# Edits to a minibinder against a bacterial STAS/SEC14 domain-containing protein

The target is a bacterial STAS/SEC14 domain-containing protein.

Target sequence: MSSADYSKFTKVFEGTHAVLYDCSPSVPHLAIGVWRGYFELSSKVFIDEMWRSIDFIKDRKIVAIISDHTDLKVVGNDVLEWLHANWYPNAAKHGLRIEAALDAKSAVASLSLRRMLVEAKTGKVSTPLFPTFDAAFNFCREFIKKYETDR

Starting binder sequence: SEEDEEEDEEEKDIVLRAIFNELQHYPDYDEDYLKPVIKKLAKTMSYDELFKIFLKLLDNPDSYKDVIKKVAQ

In silico complex, binder last:
């Protein structure tokens, strides 16, 4: 379980692999995603939750998401390919620009996560890795402020 | 103030992390040479100037060549 306490934000969805929080009204257009466990393409639950997160991005006009991968397990190559072909392009299509990532605890999971984040750039979503939630939160808040001003 | 300067440097480091994340995929980015140069220049730049560089890289994929040229000068 992640040590971070997100209870001050509205939990919009809780599933097996994804917990989604809307940071509105404190920071509109910012979300937190907790991604956990083993991702498997054969799992209808996993696939449904990934598409549910895209719907969330679309419906709440999320431009930045803090992705807490603390409890994420190793991500297989087939899942990486699926995410790059499906999740990242659709997230970008619906307005996501930033995925501010927090690293996985497991060294093996961290390696697969870092590979996923590097390859995600081809989908136009920036995926910087941060050492702490506070760093990610401050960056995303400033991005949203400047993104709305410069639009 | 010293407290304000520490916050500014921490905020700049956050933006620099995002800038380096954008640059790492481009073939003209020589990490061993450019990363120290960019870190040194960042000390003379404002937070807003650094964030504008990040936004330019994010919105304009071809702009990385201009960014690399400017920081290598």
């Amino acid at each position: 379980m992640s040590s971070a306490d997100y209870s001050k934000f509205t939990k919009v969805f809780e599933g097996t692999h994804a917990v989604l929080y809307d940071c509105s009204p404190s920071v509109p257009h910012l979300a937190i995603g907790v991604w956990r466990g083993y991702f498997e393409l054969s799992s209808k639950v996993f696939i449904d939750e990934m598409w549910r997160s895209i719907d969330f991005i679309k419906d709440r006009k999320i431009v930045a998401i803090i992705s807490d991968h603390t409890d994420l397990k190793v991500v297989g190559n087939d899942v990486l390919e699926w995410l790059h072909a499906n999740w990242y392009p659709n997230a970008a299509k619906h307005g996501l620009r930033i995925e501010a990532a927090l690293d996985a605890k497991s060294a093996v999971a961290s390696l697969s996560l870092r590979r996923m984040l590097v390859e995600a750039k081809t989908g136009k979503v920036s995926t910087p890795l941060f050492p702490t939630f506070d760093a990610a939160f401050n960056f995303c808040r400033e991005f949203i402020k400047k993104y709305e001003t410069d639009r | 103030s010293e407290e304000d300067e520490e916050e500014d440097e921490e905020e700049k480091d956050i933006v620099l992390r995002a800038i380096f994340n954008e640059l790492q995929h481009y073939p003209d980015y020589d990490e061993d040479y450019l990363k120290p140069v960019i870190k040194k220049l960042a000390k003379t730049m404002s937070y807003d100037e650094l964030f504008k560089i990040f936004l330019k890289l994010l919105d304009n994929p071809d702009s990385y060549k201009d960014v690399i040229k400017k920081v290598a000068q």

All structures, and all judgements of whether an edit strengthens, weakens or preserves binding, are computed rather than measured.

## F51→W

Our model suggests that F51→W greatly enhances recognition of the target over the starting design, the initial reference. In binder helix 3, both side chains lie against target F139, E142, F143 and K146. Since the partners are unchanged, the larger indole ring probably covers the same patch more fully. This mutant becomes the reference.

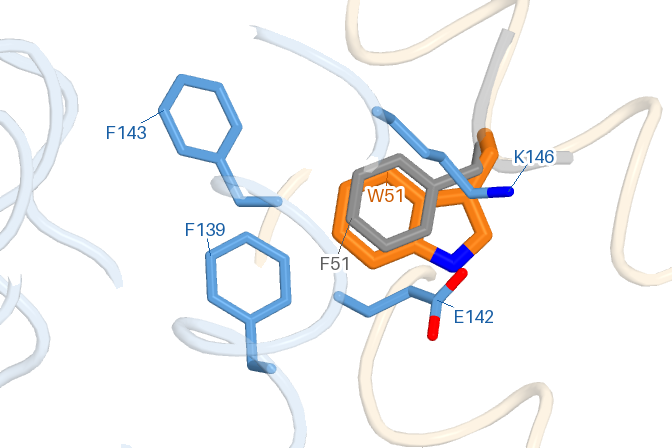
F51→W beside target F139, E142, F143 and K146, with the old side chain gray, the new one orange and target residues blue. These views use one predicted model apiece and draw its polar contacts as dashes; only those that persist from model to model count as bonds in the text.

## R17→W, A18→F and E22→D

According to the prediction, combining R17→W, A18→F and E22→D makes the binder far worse at holding the target. In helix 1 of the reference, R17 rests on target F130 and P131, A18 meets target P128 and F139, and E22 hydrogen-bonds to target S126. The mutant cannot be placed reliably. Crowding by the rings or the shorter reach of aspartate could be responsible, but the edits are not separated. None is kept.

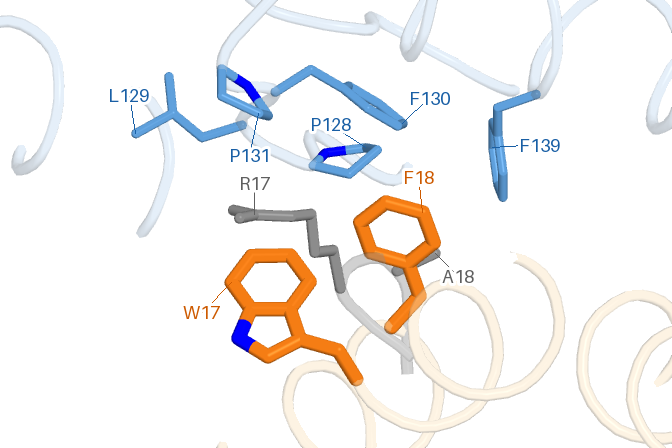
A18→F and R17→W with target P128, L129, F130, P131 and F139.

## A18→S

Consider A18→S. Relative to the reference, predicted affinity is sharply lowered. Serine keeps target F139 but loses P128, and binder R17 and N21 also lose their packing against that target loop. Helix 3 gains contacts, including a salt bridge from binder D48 to target K146, without compensating. A hydroxyl seems poorly suited to this nonpolar site, and A18 stays.

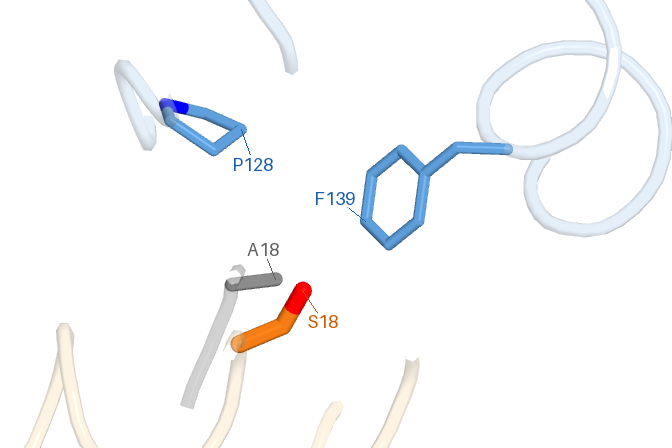
A18→S with target P128 and F139.

## L58→F

When L58→F is introduced into the reference, modelled binding is improved. This helix 3 position retains target R97 and F143 and now reaches S126. Elsewhere, binder N21 gains hydrogen bonds to target S126 and T127, and binder H25 bonds to the backbone of target A120, while binder F54 loses target I98. The broader ring may help seat the binder against the target loop. The edit joins W51 in the reference.

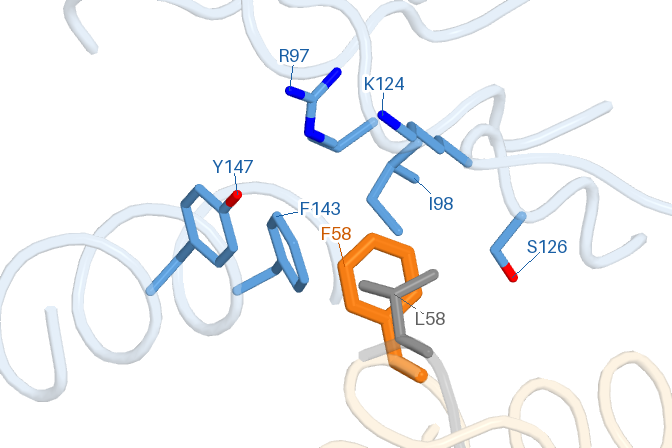
L58→F among target R97, I98, K124, S126, F143 and Y147.

## N21→S, H25→K and A72→M

Our model suggests that N21→S, H25→K and A72→M together have little effect on recognition. In helix 1, serine keeps the hydrogen bond to the target T127 backbone and the contact with P128, but loses the bonds to the S126 and T127 side chains. Binder loop position 25 trades hydrogen bonds to the target V118 and A120 backbones for bonds to T122 and the V125 backbone. Position 72, in helix 4, has no lasting target contact either way. Gains and losses may cancel, and the reference stands.

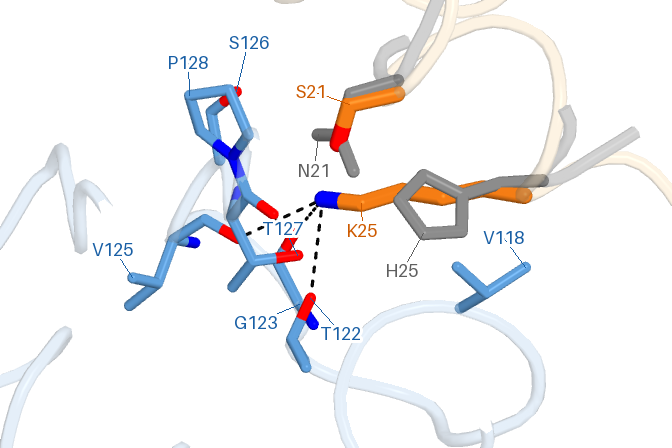
H25→K and N21→S with target V118, T122, V125, S126, T127 and P128.

## S46→T

According to the prediction, S46→T makes the binder about as good at holding the target as before. Neither side chain at this loop position engages the target consistently, which probably explains the tolerance. Binder H25 loses its bond to the target A120 backbone at no evident cost. The edit is not kept.

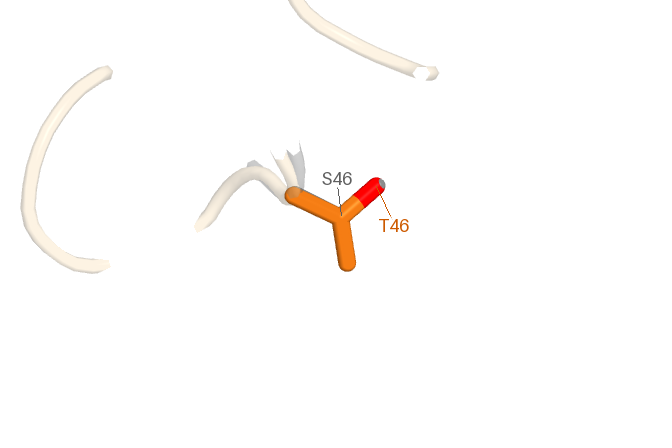
S46→T, with no target residue near enough to draw.

## L55→H

Consider L55→H. Computed affinity falls far below that of the reference. Leucine in helix 3 lies against target F143 and K146, whereas histidine retains only F143. A polar, rigid imidazole is probably a poorer match for a phenyl ring and the aliphatic stem of lysine. L55 stays.

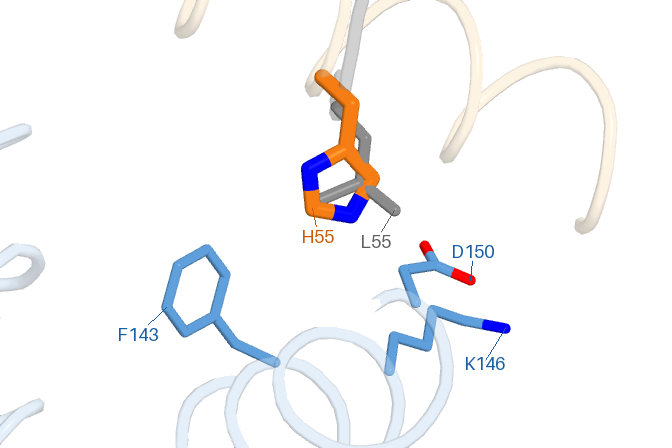
L55→H with target F143, K146 and D150.

## D59→P

When D59→P is introduced, predicted binding is greatly weakened. In the reference, D59 near the end of helix 3 forms a salt bridge with target R151; the mutant yields no dependable complex. Proline removes both the charge and the backbone NH, so it may disturb the helix as well as the ion pair. The edit is dropped.

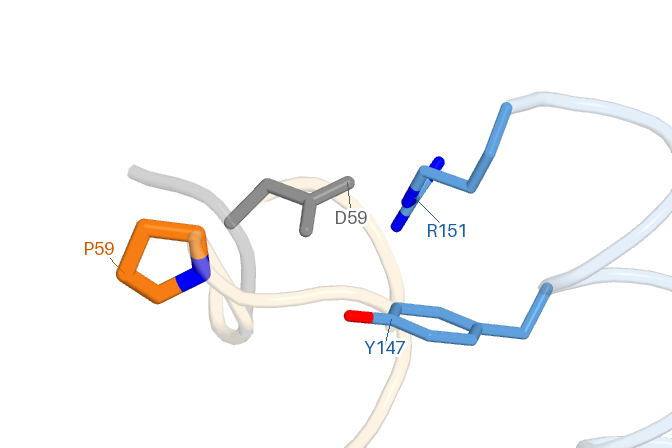
D59→P, laid onto the reference pose, with target Y147 and R151.

## W51→V

Our model suggests that W51→V severely hinders recognition. Tryptophan spans target F139, E142, F143 and K146, while the placement of the valine mutant is uncertain. Valine is likely too short to cover this patch, consistent with the advantage of tryptophan over phenylalanine, and its β-branching is less favorable in a helix. W51 stays.

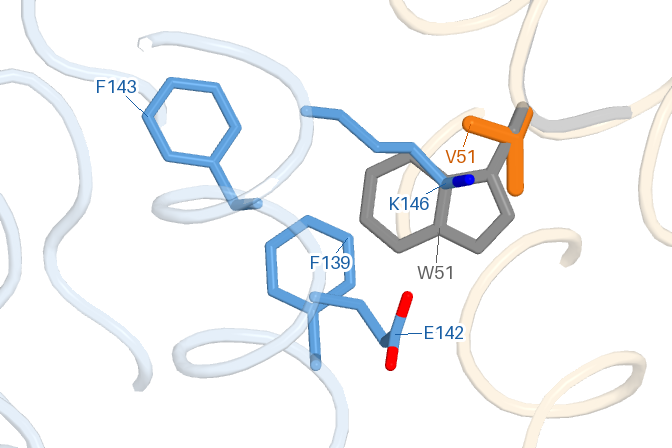
W51→V, laid onto the reference pose, with target F139, E142, F143 and K146.

## N21→A, E22→A and K35→E

According to the prediction, N21→A, E22→A and K35→E make the binder much worse at holding the target. The alanines remove the hydrogen bonds from helix 1 to target S126 and T127, although A21 still touches target P128. Binder H25 also loses its bond to the target V118 backbone. Position 35, in helix 2, makes no persistent contact before or after. The lost polar network is a plausible cause, but no edit is isolated and none is kept.

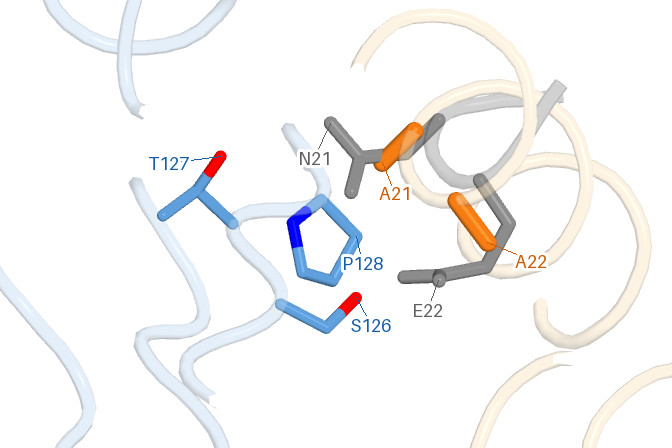
N21→A and E22→A with target S126, T127 and P128.

## Q24→N

Consider Q24→N. Relative to the reference, expected affinity is neither clearly raised nor lowered. Glutamine in this binder loop leans on target V118, which the shorter asparagine only grazes, and binder H25 loses its bond to the target A120 backbone. These contacts appear to contribute little. The reference is unchanged.

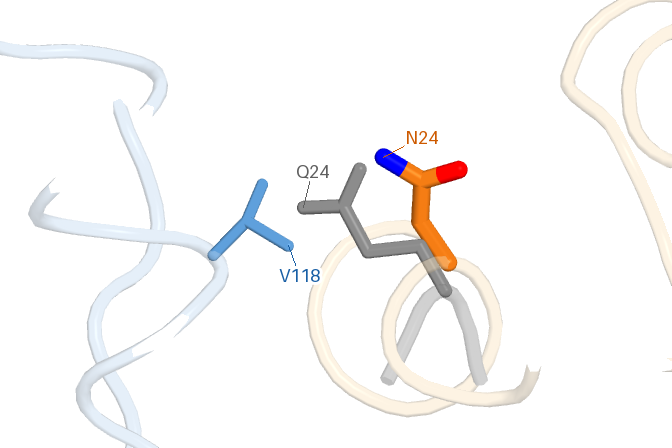
Q24→N beside target V118.

## N21→S, Y26→D and A72→M

When N21→S, Y26→D and A72→M are introduced, predicted binding is improved. Serine again gives up the bonds to the target S126 and T127 side chains but holds the T127 backbone and P128. Binder loop residue D26 just brushes target V118, where tyrosine had no stable contact, and M72 remains unengaged. Binder H25 exchanges its bonds to the target V118 and A120 backbones for packing against target K121.

The contacts do not clearly explain the gain. The earlier neutral mutant shares N21→S and A72→M, so adding D26, retaining H25 or both may make the difference. All three edits enter the reference.

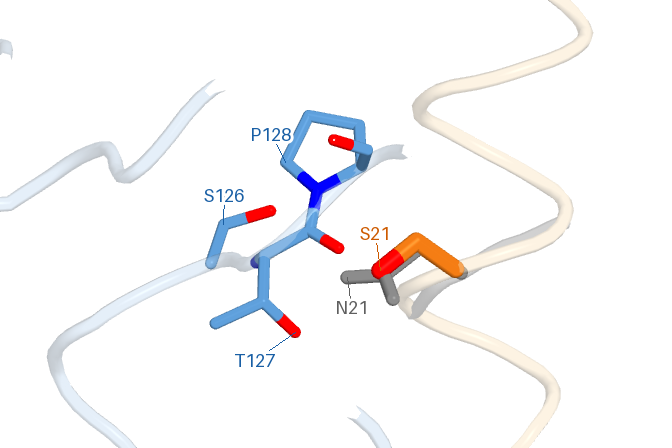
N21→S with target S126, T127 and P128.

## E22→M

Our model suggests that E22→M strongly hinders recognition. Glutamate in helix 1 hydrogen-bonds to target S126, whereas methionine finds no lasting partner, and binder Q24 loses target V118. Because the side chains are similar in length, this single edit points to the carboxylate as the useful feature. E22 stays.

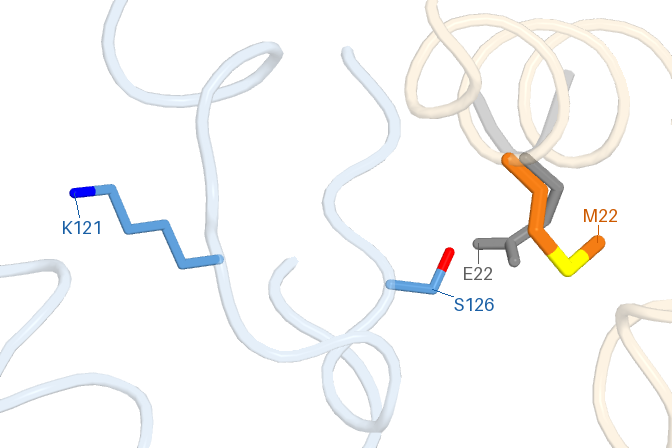
E22→M with target K121 and S126.

## S21→I, E22→L and H25→K

According to the prediction, S21→I, E22→L and H25→K leave the binder far worse at holding the target. The original residues contact target T127 and P128, S126, and K121, respectively; the mutant has no reliably modelled arrangement. Isoleucine and leucine cannot supply side-chain hydrogen bonds, a likely liability, although each edit's share is unknown. None is kept.

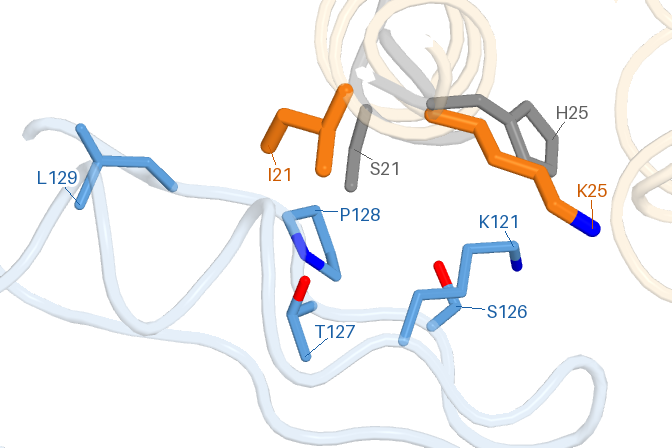
H25→K and S21→I, laid onto the reference pose, with target K121, S126, T127, P128 and L129.

## E22→P

Consider E22→P. Modelled affinity is greatly lowered relative to the reference. Proline loses the bond to target S126 and only skims target V118. Binder Q24 also loses V118, while binder F54 regains target I98. As with methionine, the missing hydrogen bond probably matters, and proline may additionally distort helix 1. The edit is dropped.

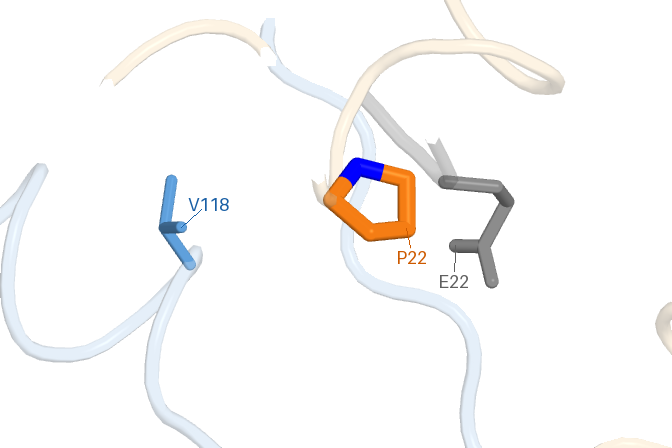
E22→P beside target V118, with the old binder laid onto the new pose.

## A18→L, F54→W and F58→Q

When A18→L, F54→W and F58→Q are introduced, computed binding is severely weakened. In the reference, binder A18 meets target F139, binder F54 covers target S126, F139 and F143, and binder F58 contacts target R97, K124, S126 and F143. The new contacts cannot be assigned with confidence. Extra bulk may crowd target F139 while glutamine sacrifices aromatic packing, but these effects are not separable. The reference stands.

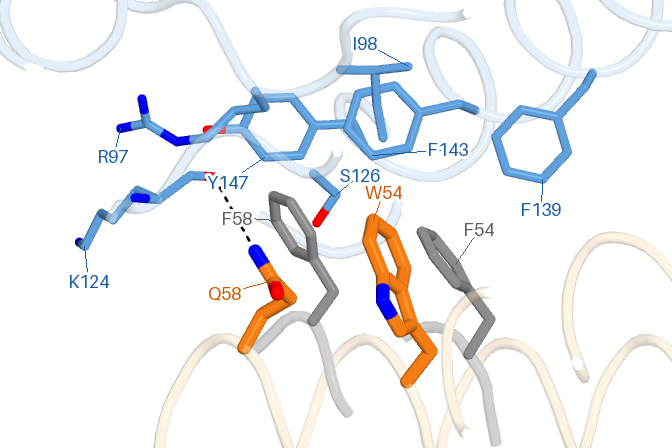
F58→Q and F54→W among target R97, K124, S126, F139 and F143.

## A18→W, Y47→H and F58→E

Our model suggests that A18→W, Y47→H and F58→E together greatly hinder recognition. Binder Y47, in helix 3, only grazes target E142, whereas binder A18 and F58 sit against target F139 and F143, respectively. No trustworthy complex emerges for the mutant. Tryptophan may not fit the alanine site, and glutamate may replace the ring poorly despite nearby target R97 and K124. Neither explanation is isolated, and the edits are dropped.

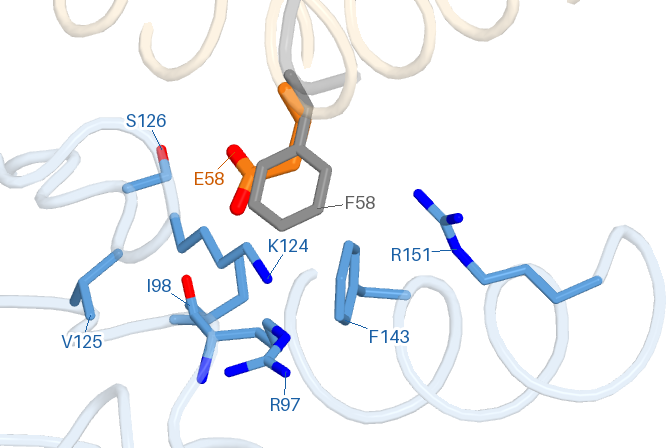
F58→E, laid onto the reference pose, with target R97, K124, S126, F143 and R151.

## Final design: N21→S, Y26→D, F51→W, L58→F and A72→M

The best design carries these five edits. It is predicted to bind far better than the starting design, with a confidently modelled interface.

Final binder sequence: SEEDEEEDEEEKDIVLRAIFSELQHDPDYDEDYLKPVIKKLAKTMSYDELWKIFLKLFDNPDSYKDVIKKVMQ

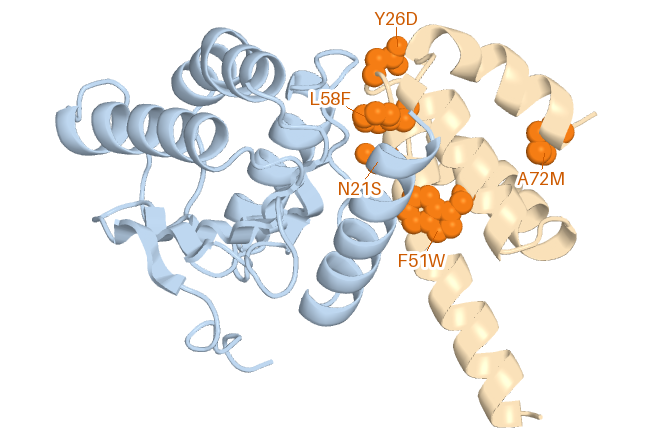
The final complex, with the target pale blue, the binder pale orange and side chains that differ from the start as orange spheres.

The predictions favor a broad hydrophobic face on binder helix 3 against target F139 and F143. Tryptophan at 51 gives the largest isolated gain, phenylalanine outperforms leucine at 58, and leucine far outperforms histidine at 55. Binder F54 completes this face, and binder D59 pairs with target R151 beside it.

In helix 1, they favor a small nonpolar residue at 18 and glutamate at 22 to hydrogen-bond with target S126. Serine or asparagine at 21 can bond to the target T127 backbone. Binder I14 and R17 cover target F130, though neither is tested alone. Conservative edits at 24 and 46 are tolerated, while D26 and M72 are supported only in combination with S21.

The edits to avoid are valine at 51, serine at 18, histidine at 55, nonpolar residues at 22 and proline at 59. Bulky residues at 18 and polar residues at 58 also look unfavorable, although that evidence comes only from combined edits.